Designing an antibody Fv against Rpo10

The target was DNA-directed RNA polymerase subunit Rpo10 from Hyperthermus butylicus: MIIPMRCFTCGRPLAQYWEEFRSRVEGGEDPRKVLDELGVKRYCCRKTLLAHVPAIYEVRKFKRVL

The starting binder was a pair of antibody variable domains: VH: QVQLVQSGAEVKKPGASVKVSCKASGYTSTNNDIHWVRQAPGQGLEWMGRISLSFDYRKYAPRLQDRVTMTRDTSTSTVYMELSSLRSEDTAVYYCARISVFYEDSYWGQGTTVTVSS VL: DVVMTQSPLSLPVTLGQPASISCKSSQSVEDLFGINLLHWFQQRPGQSPRRLIYKASDRASGVPDRFSGSGSGTDFTLKISRVEAEDVGVYYCMQSLDGPYTFGQGTRLEIK

The two are predicted to dock like this:
Amino acid sequence: MIIPMRCFTCGRPLAQYWEEFRSRVEGGEDPRKVLDELGVKRYCCRKTLLAHVPAIYEVRKFKRVL
Amino acid sequence: QVQLVQSGAEVKKPGASVKVSCKASGYTSTNNDIHWVRQAPGQGLEWMGRISLSFDYRKYAPRLQDRVTMTRDTSTSTVYMELSSLRSEDTAVYYCARISVFYEDSYWGQGTTVTVSS
Amino acid sequence: DVVMTQSPLSLPVTLGQPASISCKSSQSVEDLFGINLLHWFQQRPGQSPRRLIYKASDRASGVPDRFSGSGSGTDFTLKISRVEAEDVGVYYCMQSLDGPYTFGQGTRLEIK
């Protein structure tokens, strides 16, 4: 089941992009190149996905934050 | 709980191909890519490429991209690395691995020795 | 390709003494968010590699605290504060910035 994620600005659903985007970024690919290859063109949608990149590598840290 | 089990050793002649399997089990909360890394006798580690178990993408090292093919069988959680047009310098131990870029996770198979000799 | 150059390639050390291994990259391995995508692996004789350090300085779980990583950009160091007999093996740095991942040549640590 895919949890819907929406653009902060336009509300467009982004959940179909998030899982592959996260997987490829976790694999070390450049986030901007991944967005290009996934076909995410709208600036607001790109910003929404890019804003989550720091959280990808901090997931374990966030689980332990008080 | 994450485990990678590789197929057995292979002896090949120059010009032949070899296909090494890597069966993944166990769960990780990070990316599900399987990397292939080889090590020639007495030499260092060389990254060959990666393949996603979850998505339809793969990346190859440019030096090998004309000879390497990585495939997967998602029903058995198995990936395959095939190297064609073998040369004596392809003699190496071939590892599959789950290597996280941003997290600590690093899980390696036991290695598969491939010997290329006349 | 990013070339990773380790020094020394051979490192004989007396038990209980510190050891230091340098890794230099041909270009910065820092990503868009300031994270150094530089990792250290240990390969004991006859074993598969295991991770010691990720993101230049973060120690993996189960790795003794005598191991530490430092550096940024193109210059990185792995230190062992007090070498023990179990530390014998080959140490590799690896970069994982976009492109082919690349390893250093390896540093063989031996007890003299």

The site took in helical target residues from E19 to G27 and P31 to K33, the G28–D30 loop between them, and further helical residues between L50 and K63. Binder residues carry the prefix H: (heavy chain) or L: (light chain), and unprefixed residues are the target's. Numbering is sequential along each chain and follows no antibody scheme. Every structure and every effect on binding came from computation, not experiment. The starting Fv, which could not be placed reliably on the target, was the first working design.

1. Binding was assessed for the H:R50Y and H:F102A variant, and it was predicted to bind as poorly as the start. Removing a charge from CDR-H2 and a ring from CDR-H3 still gave no dependable pose, so there were no contacts to interpret. Neither change was kept.

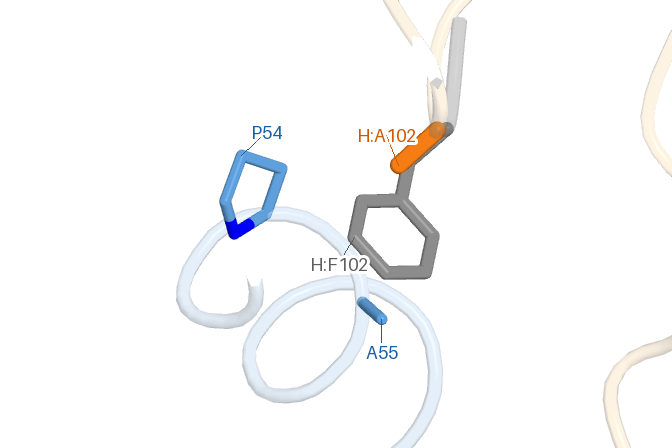
H:F102A is shown near target P54 and A55, with the old binder laid onto the new pose, the old side chain gray, the new one orange and target residues blue. Only one of the repeated predictions is pictured each time, with dashes for its possible hydrogen bonds; the text follows the consensus of the predictions, so the two can differ.

2. Against the target, H:F102Y, H:E104P and L:S96I made for a better predicted binder. A credible pose emerged, with H:Y102 of CDR-H3 resting against E26, A55 and I56. H:P104 made no lasting contact, and L:I96 in CDR-L3 only grazed G27 and G28. Tyrosine may suit this partly polar, partly hydrophobic patch, and proline may have stiffened the loop, but their effects could not be separated. All three entered the working design.

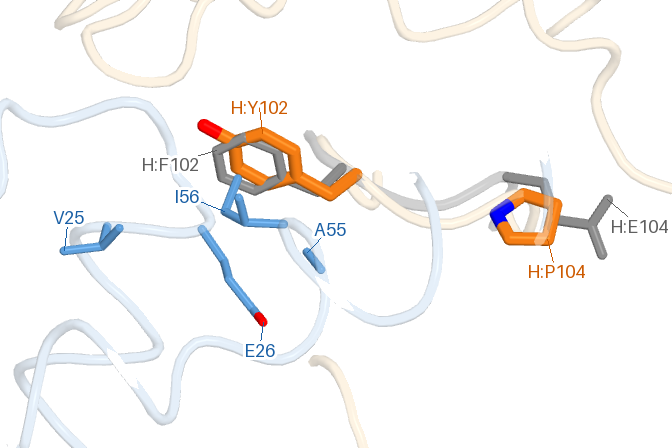
H:F102Y and H:E104P are shown with target V25, E26, A55 and I56, the old binder overlaid on the new pose.

3. Here H:R50Q, H:V101H and H:Y102I were examined, and predicted binding was diminished. H:R50 had formed a salt bridge with E29, while H:V101 and H:Y102 had both lain against E26. The variant had no reliable pose. Neutral glutamine cannot form that bridge, and histidine may have fitted poorly beside G27. The changes were dropped.

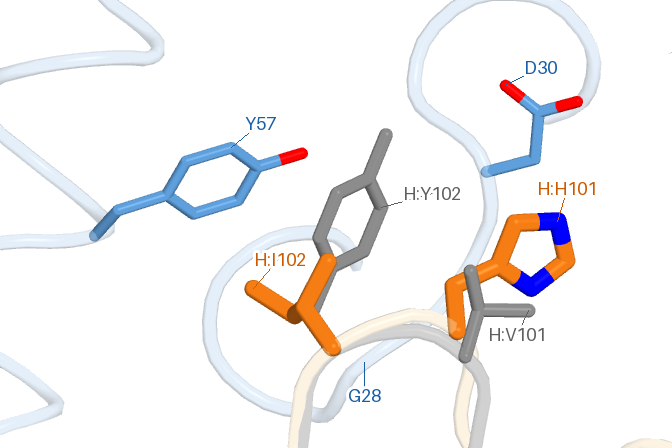
H:Y102I and H:V101H are shown with target G28, D30 and Y57, the old binder overlaid on the new pose.

4. Here H:Y102I, L:D58N and L:I96S kept predicted binding roughly steady. The two light-chain positions had made little or no contact, whereas H:Y102 had been in the interface. The pose became uncertain, so contacts did not explain the level result. The working design stayed as it was.

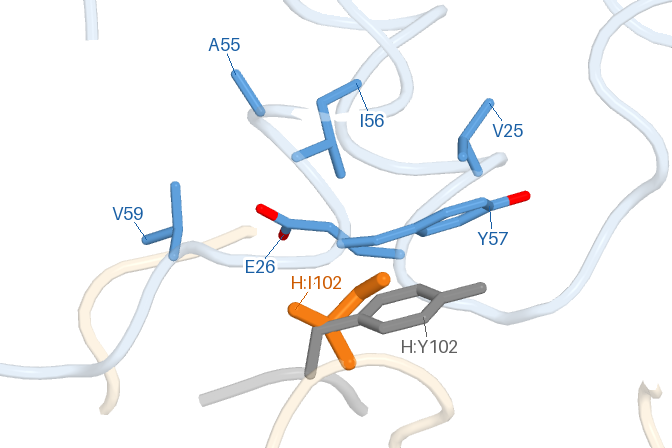
H:Y102I is shown among target E26, A55, I56 and Y57.

5. As for H:F55I, H:S100E and H:Y103G, the binder was predicted to bind about as well as before. In a shifted pose, H:I55 in CDR-H2 still touched E20 and S23 but lost E19. H:Y103 had hydrogen-bonded to R22, E26 and the A55 backbone, while glycine merely brushed R60. However, H:E100 formed a salt bridge with R60, and new hydrogen bonds reached R24 and K63, perhaps offsetting the loss. The variant was not adopted.

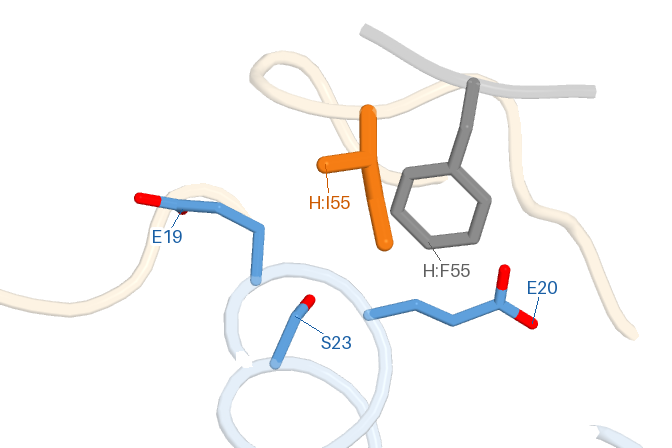
H:F55I is shown beside target E19, E20 and S23.

6. When H:Y102I, L:L32D and L:A56V were assessed, the variant was predicted to bind less strongly than the working design. L:L32 in CDR-L1 had leaned on R32, and L:A56 had made no regular contact. Aspartate might seem a natural partner for that arginine, but no trustworthy pose supported such a pairing. Since H:Y102I had been tolerated in step 4, the new charge was a plausible culprit. Nothing was kept.

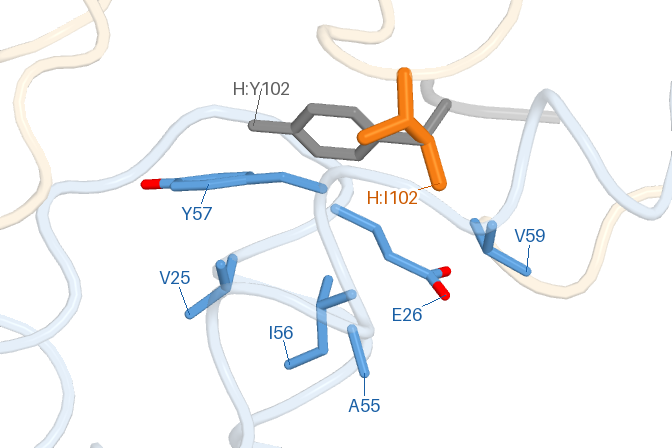
H:Y102I is shown with target V25, E26, A55, I56 and V59.

7. H:S54D, H:Y103G and L:L97S made for a worse binder in the prediction. H:S54 had hydrogen-bonded to E19, which an aspartate could repel, and glycine removed the H:Y103 ring and hydroxyl. L:L97 had only skimmed G28. The variant found no convincing placement and was set aside.

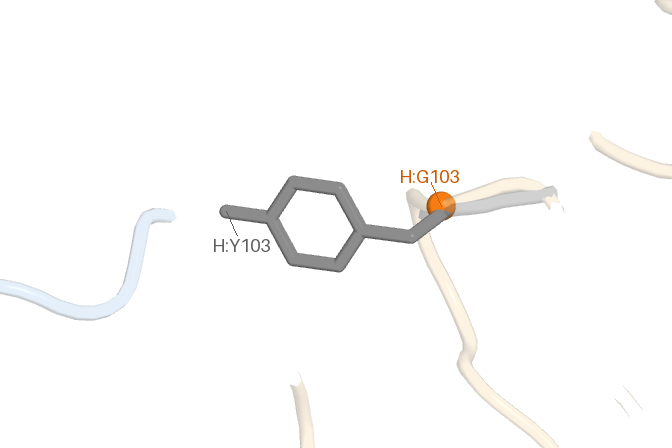
H:Y103G is shown with the old binder overlaid on the new pose and no target residue near enough to draw.

8. Here H:V101I and H:Y102V were examined, and computed binding was essentially unaffected. The pose moved: H:I101 made a backbone-to-backbone hydrogen bond with E26, and H:V102 settled against E26, I56 and target Y57. H:Y103 lost its hold on E26, while H:T30 and H:N31 gained bonds to it. This looked like an even trade, and the working design was retained.

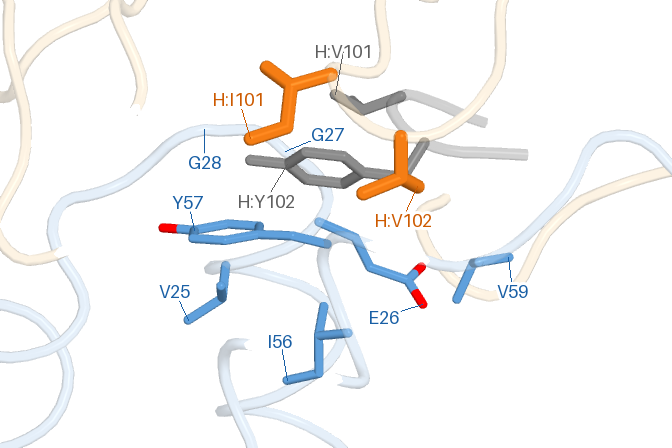
H:Y102V and H:V101I are shown with target E26, G27, G28, I56 and Y57.

9. Here H:V101I, H:Y103G and L:L97G lowered predicted binding. No reliable pose remained. H:V101I had been tolerated in step 8 and L:L97 had scarcely reached the target, so losing the H:Y103 hydrogen bonds seemed the likeliest cause, although two new glycines could also have loosened the loops. The changes were discarded.

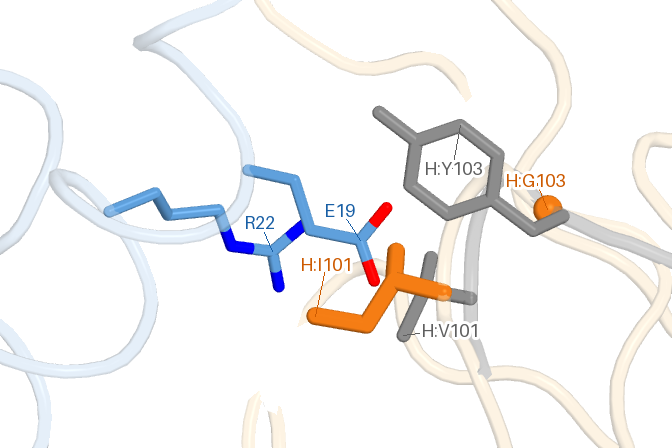
H:Y103G and H:V101I are shown with target E19 and R22, the old binder overlaid on the new pose.

10. As for H:F55R, H:Y57Q and L:L32D, the binder ended up with worse predicted binding. H:F55 had covered E19, E20 and S23, and H:Y57 had lain along R24 while hydrogen-bonding to E29. The variant could not be placed with confidence and was rejected. Its polar side chains may have sacrificed useful packing, since even charged target residues offer nonpolar stems to rest on.

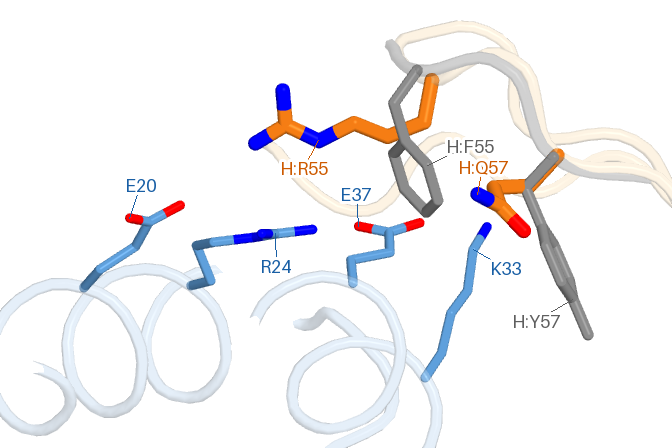
H:F55R and H:Y57Q are shown with target E20, R24, K33 and E37, the old binder overlaid on the new pose.

11. The H:Y103G, L:L32V and L:L97S variant was assessed and predicted to bind less strongly. It removed the tyrosine that linked E26 and A55 and shortened the side chain beside R32. With no dependable pose, the loss could not be assigned to one change, though H:Y103G was again a suspect. The step 2 design remained in place.

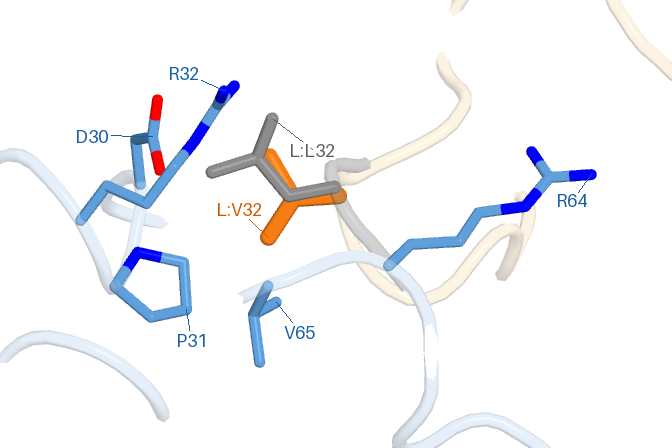
L:L32V is shown near target D30, P31, R32, R64 and V65.

12. Against the target, H:F55I and L:L32V made for a slightly better predicted binder. H:I55 preserved the contacts with E19, E20 and S23, so a ring was not needed for them. L:V32 met P31 and V65 instead of R32, and L:I35 reached V59, while H:D33 lost a hydrogen bond to S23. The added hydrophobic contact of CDR-L1 may explain the small gain. Both changes were carried forward.

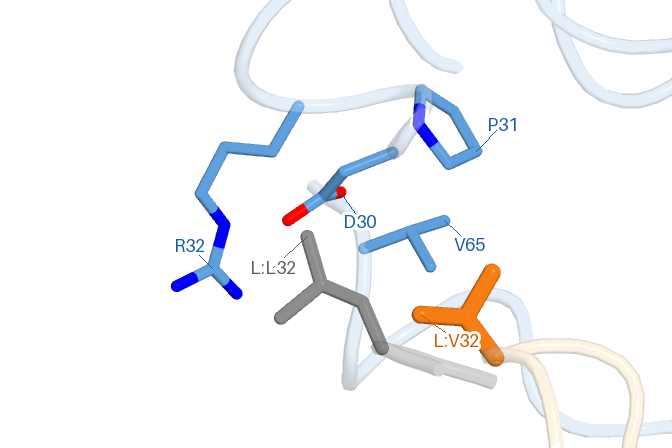
L:L32V is shown with target D30, P31, R32 and V65.

13. Here H:R50N, L:F33W and L:D98T were examined, and modelled binding was diminished. L:F33 had nestled among V25, P31, L50, I56 and V59, a hydrophobic cluster where tryptophan may have been too bulky. H:R50N removed the charge paired with E29. Any relief from taking the acidic L:D98 away from E29 apparently did not compensate. The pose became unreliable, and the changes were dropped.

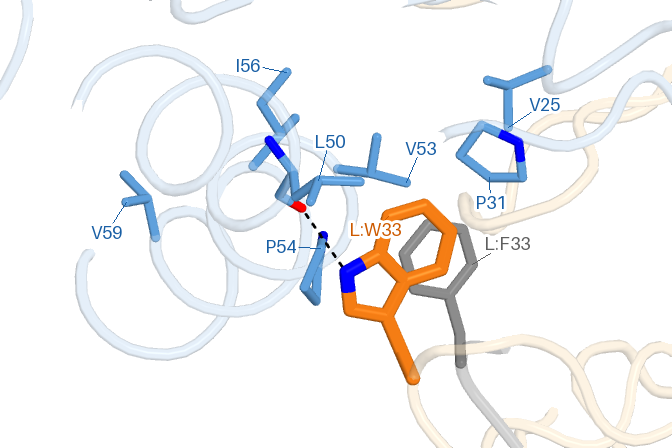
L:F33W is shown among target V25, P31, L50, I56 and V59.

14. Here H:Y102K, H:Y103Q and L:D98Y lowered predicted binding sharply. The two tyrosines had supplied packing against E26 and A55 and a hydrogen bond to E26, while L:D98 had sat near the like-charged E29. No credible pose survived, suggesting that flexible polar side chains were poor substitutes for the rings, though the added bulk at L:98 may have contributed. None was kept.

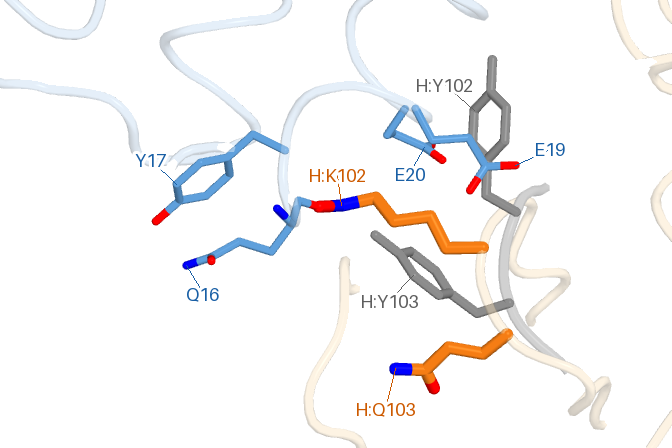
H:Y102K and H:Y103Q are shown with target Q16, Y17, E19 and E20, the old binder overlaid on the new pose.

15. As for H:N31F, H:Y103F and L:I35W, the binder was expected to bind worse. Phenylalanine lacked the hydroxyl that H:Y103 could offer E26, and tryptophan may have crowded the spot where L:I35 had met V59. H:N31 had made no stable contact. An uncertain pose left these explanations open, and the working design stood.

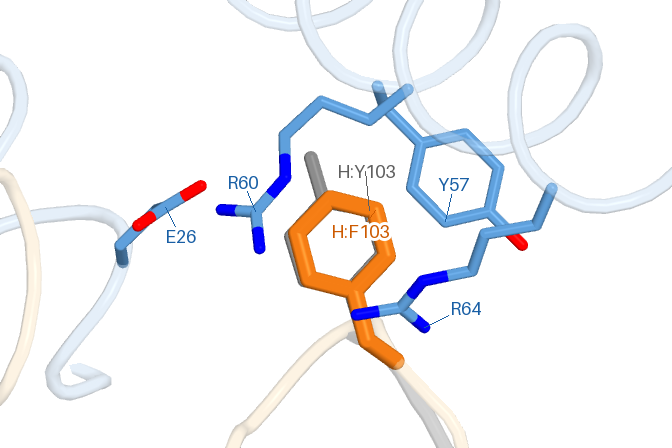
H:Y103F is shown with target E26, Y57, R60 and R64, the old binder overlaid on the new pose.

16. When H:S52N, H:R58A and L:P100L were assessed, the variant was predicted to bind far more strongly than the working design. H:S52 had hardly reached S23, whereas the longer asparagine hydrogen-bonded to it. Neither H:58 nor L:100 made steady contact before or after, but their neighbours gained some. H:K59 formed a salt bridge with E29, and L:D98 and L:G99 bonded to the backbones of D30 and G28, respectively. Replacing arginine and proline may have let both loops settle against the target. All three changes were adopted, with no way to credit one alone.

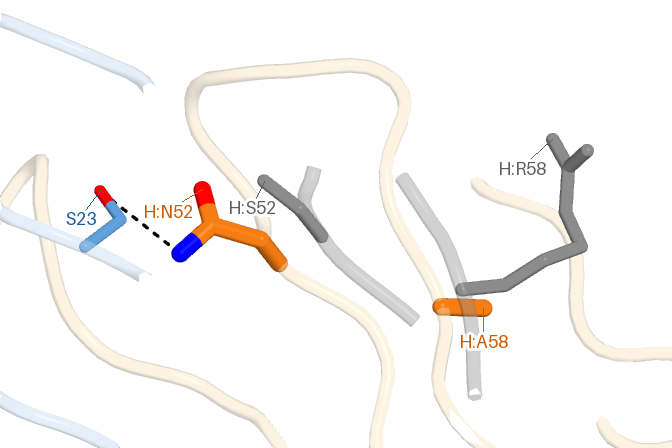
H:S52N and H:R58A are shown with target S23.

17. H:I55F, H:Y102F and H:Y103G made for a worse predicted binder. H:F55 kept its contacts with E19 and E20, but H:F102 exchanged A55 for target Y57, and H:G103 held nothing. As the pose shifted, H:N52 lost S23 and L:F33 lost V25 and P31. This suggested that the tyrosines had helped position the whole interface. The variant was set aside.

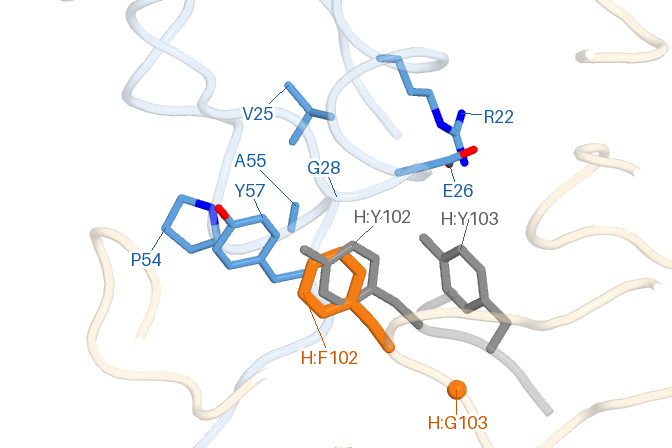
H:Y102F and H:Y103G are shown with target R22, E26, A55 and Y57.

18. Here H:I55F, H:Y102L and H:Y103G were examined, and predicted binding was greatly diminished. H:F55 added a contact with S23, but H:L102 left A55 for target Y57 and H:G103 only grazed R60. In the altered pose, L:F33 lost L50 and I56. Only H:102 differed from step 17, so leucine appeared less suitable than an aromatic ring in this background. These changes were not kept.

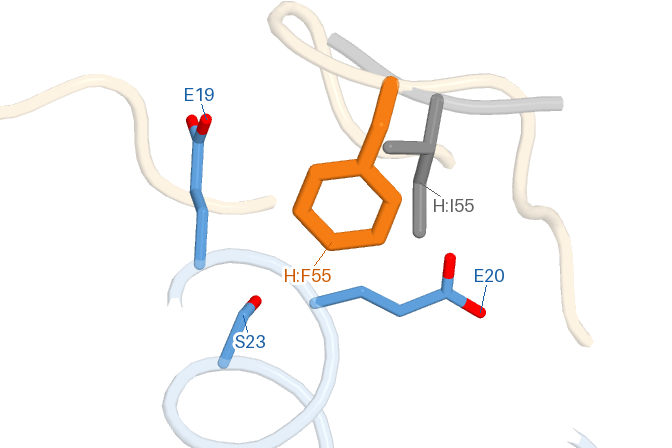
H:I55F is shown beside target E19, E20 and S23.

The best design overall came from step 16. It carried H:S52N, H:F55I, H:R58A, H:F102Y, H:E104P, L:L32V, L:S96I and L:P100L, and was predicted to bind far better than the start, with moderate confidence in its interface. Its sequence was: VH: QVQLVQSGAEVKKPGASVKVSCKASGYTSTNNDIHWVRQAPGQGLEWMGRINLSIDYAKYAPRLQDRVTMTRDTSTSTVYMELSSLRSEDTAVYYCARISVYYPDSYWGQGTTVTVSS VL: DVVMTQSPLSLPVTLGQPASISCKSSQSVEDVFGINLLHWFQQRPGQSPRRLIYKASDRASGVPDRFSGSGSGTDFTLKISRVEAEDVGVYYCMQILDGLYTFGQGTRLEIK

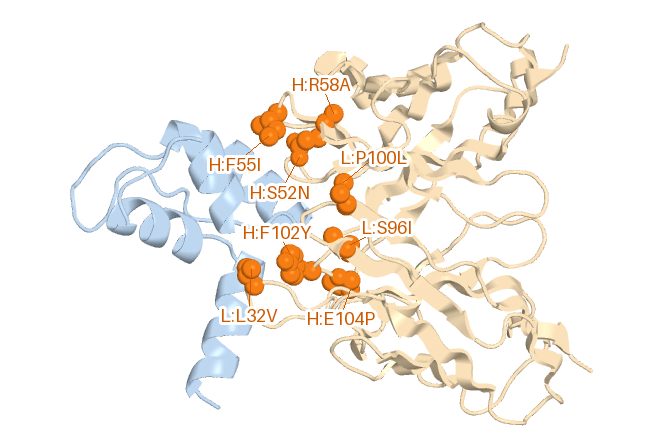
The whole final complex is shown with the target pale blue, the binder pale orange and side chains that differ from the start as orange spheres.

The predictions favored a binder that held E26 and A55 with CDR-H3, using tyrosines at H:102 for packing and H:103 for packing and hydrogen bonds, beside a branched hydrophobic residue at H:101. In CDR-H2, they favored positive charges at H:50 and H:59 and a tyrosine at H:57 around E29, asparagine at H:52 for S23, and a hydrophobic H:55 against E19 and E20. On the light chain, phenylalanine at L:33 suited the hydrophobic cluster, flanked by compact aliphatic residues at L:32 and L:35. L:D98, L:G99 and L:Y101 bonded to the target backbone between G27 and D30, with L:D98 also pairing with K33.

The predictions generally disfavored removing H:Y103 or H:R50, putting charges at L:32, H:54 or H:55, and placing tryptophan at L:33 or L:35. Loss of H:Y103 was tolerated only once, alongside a new salt bridge to R60. Because every step combined changes, these preferences for single positions remained inferences.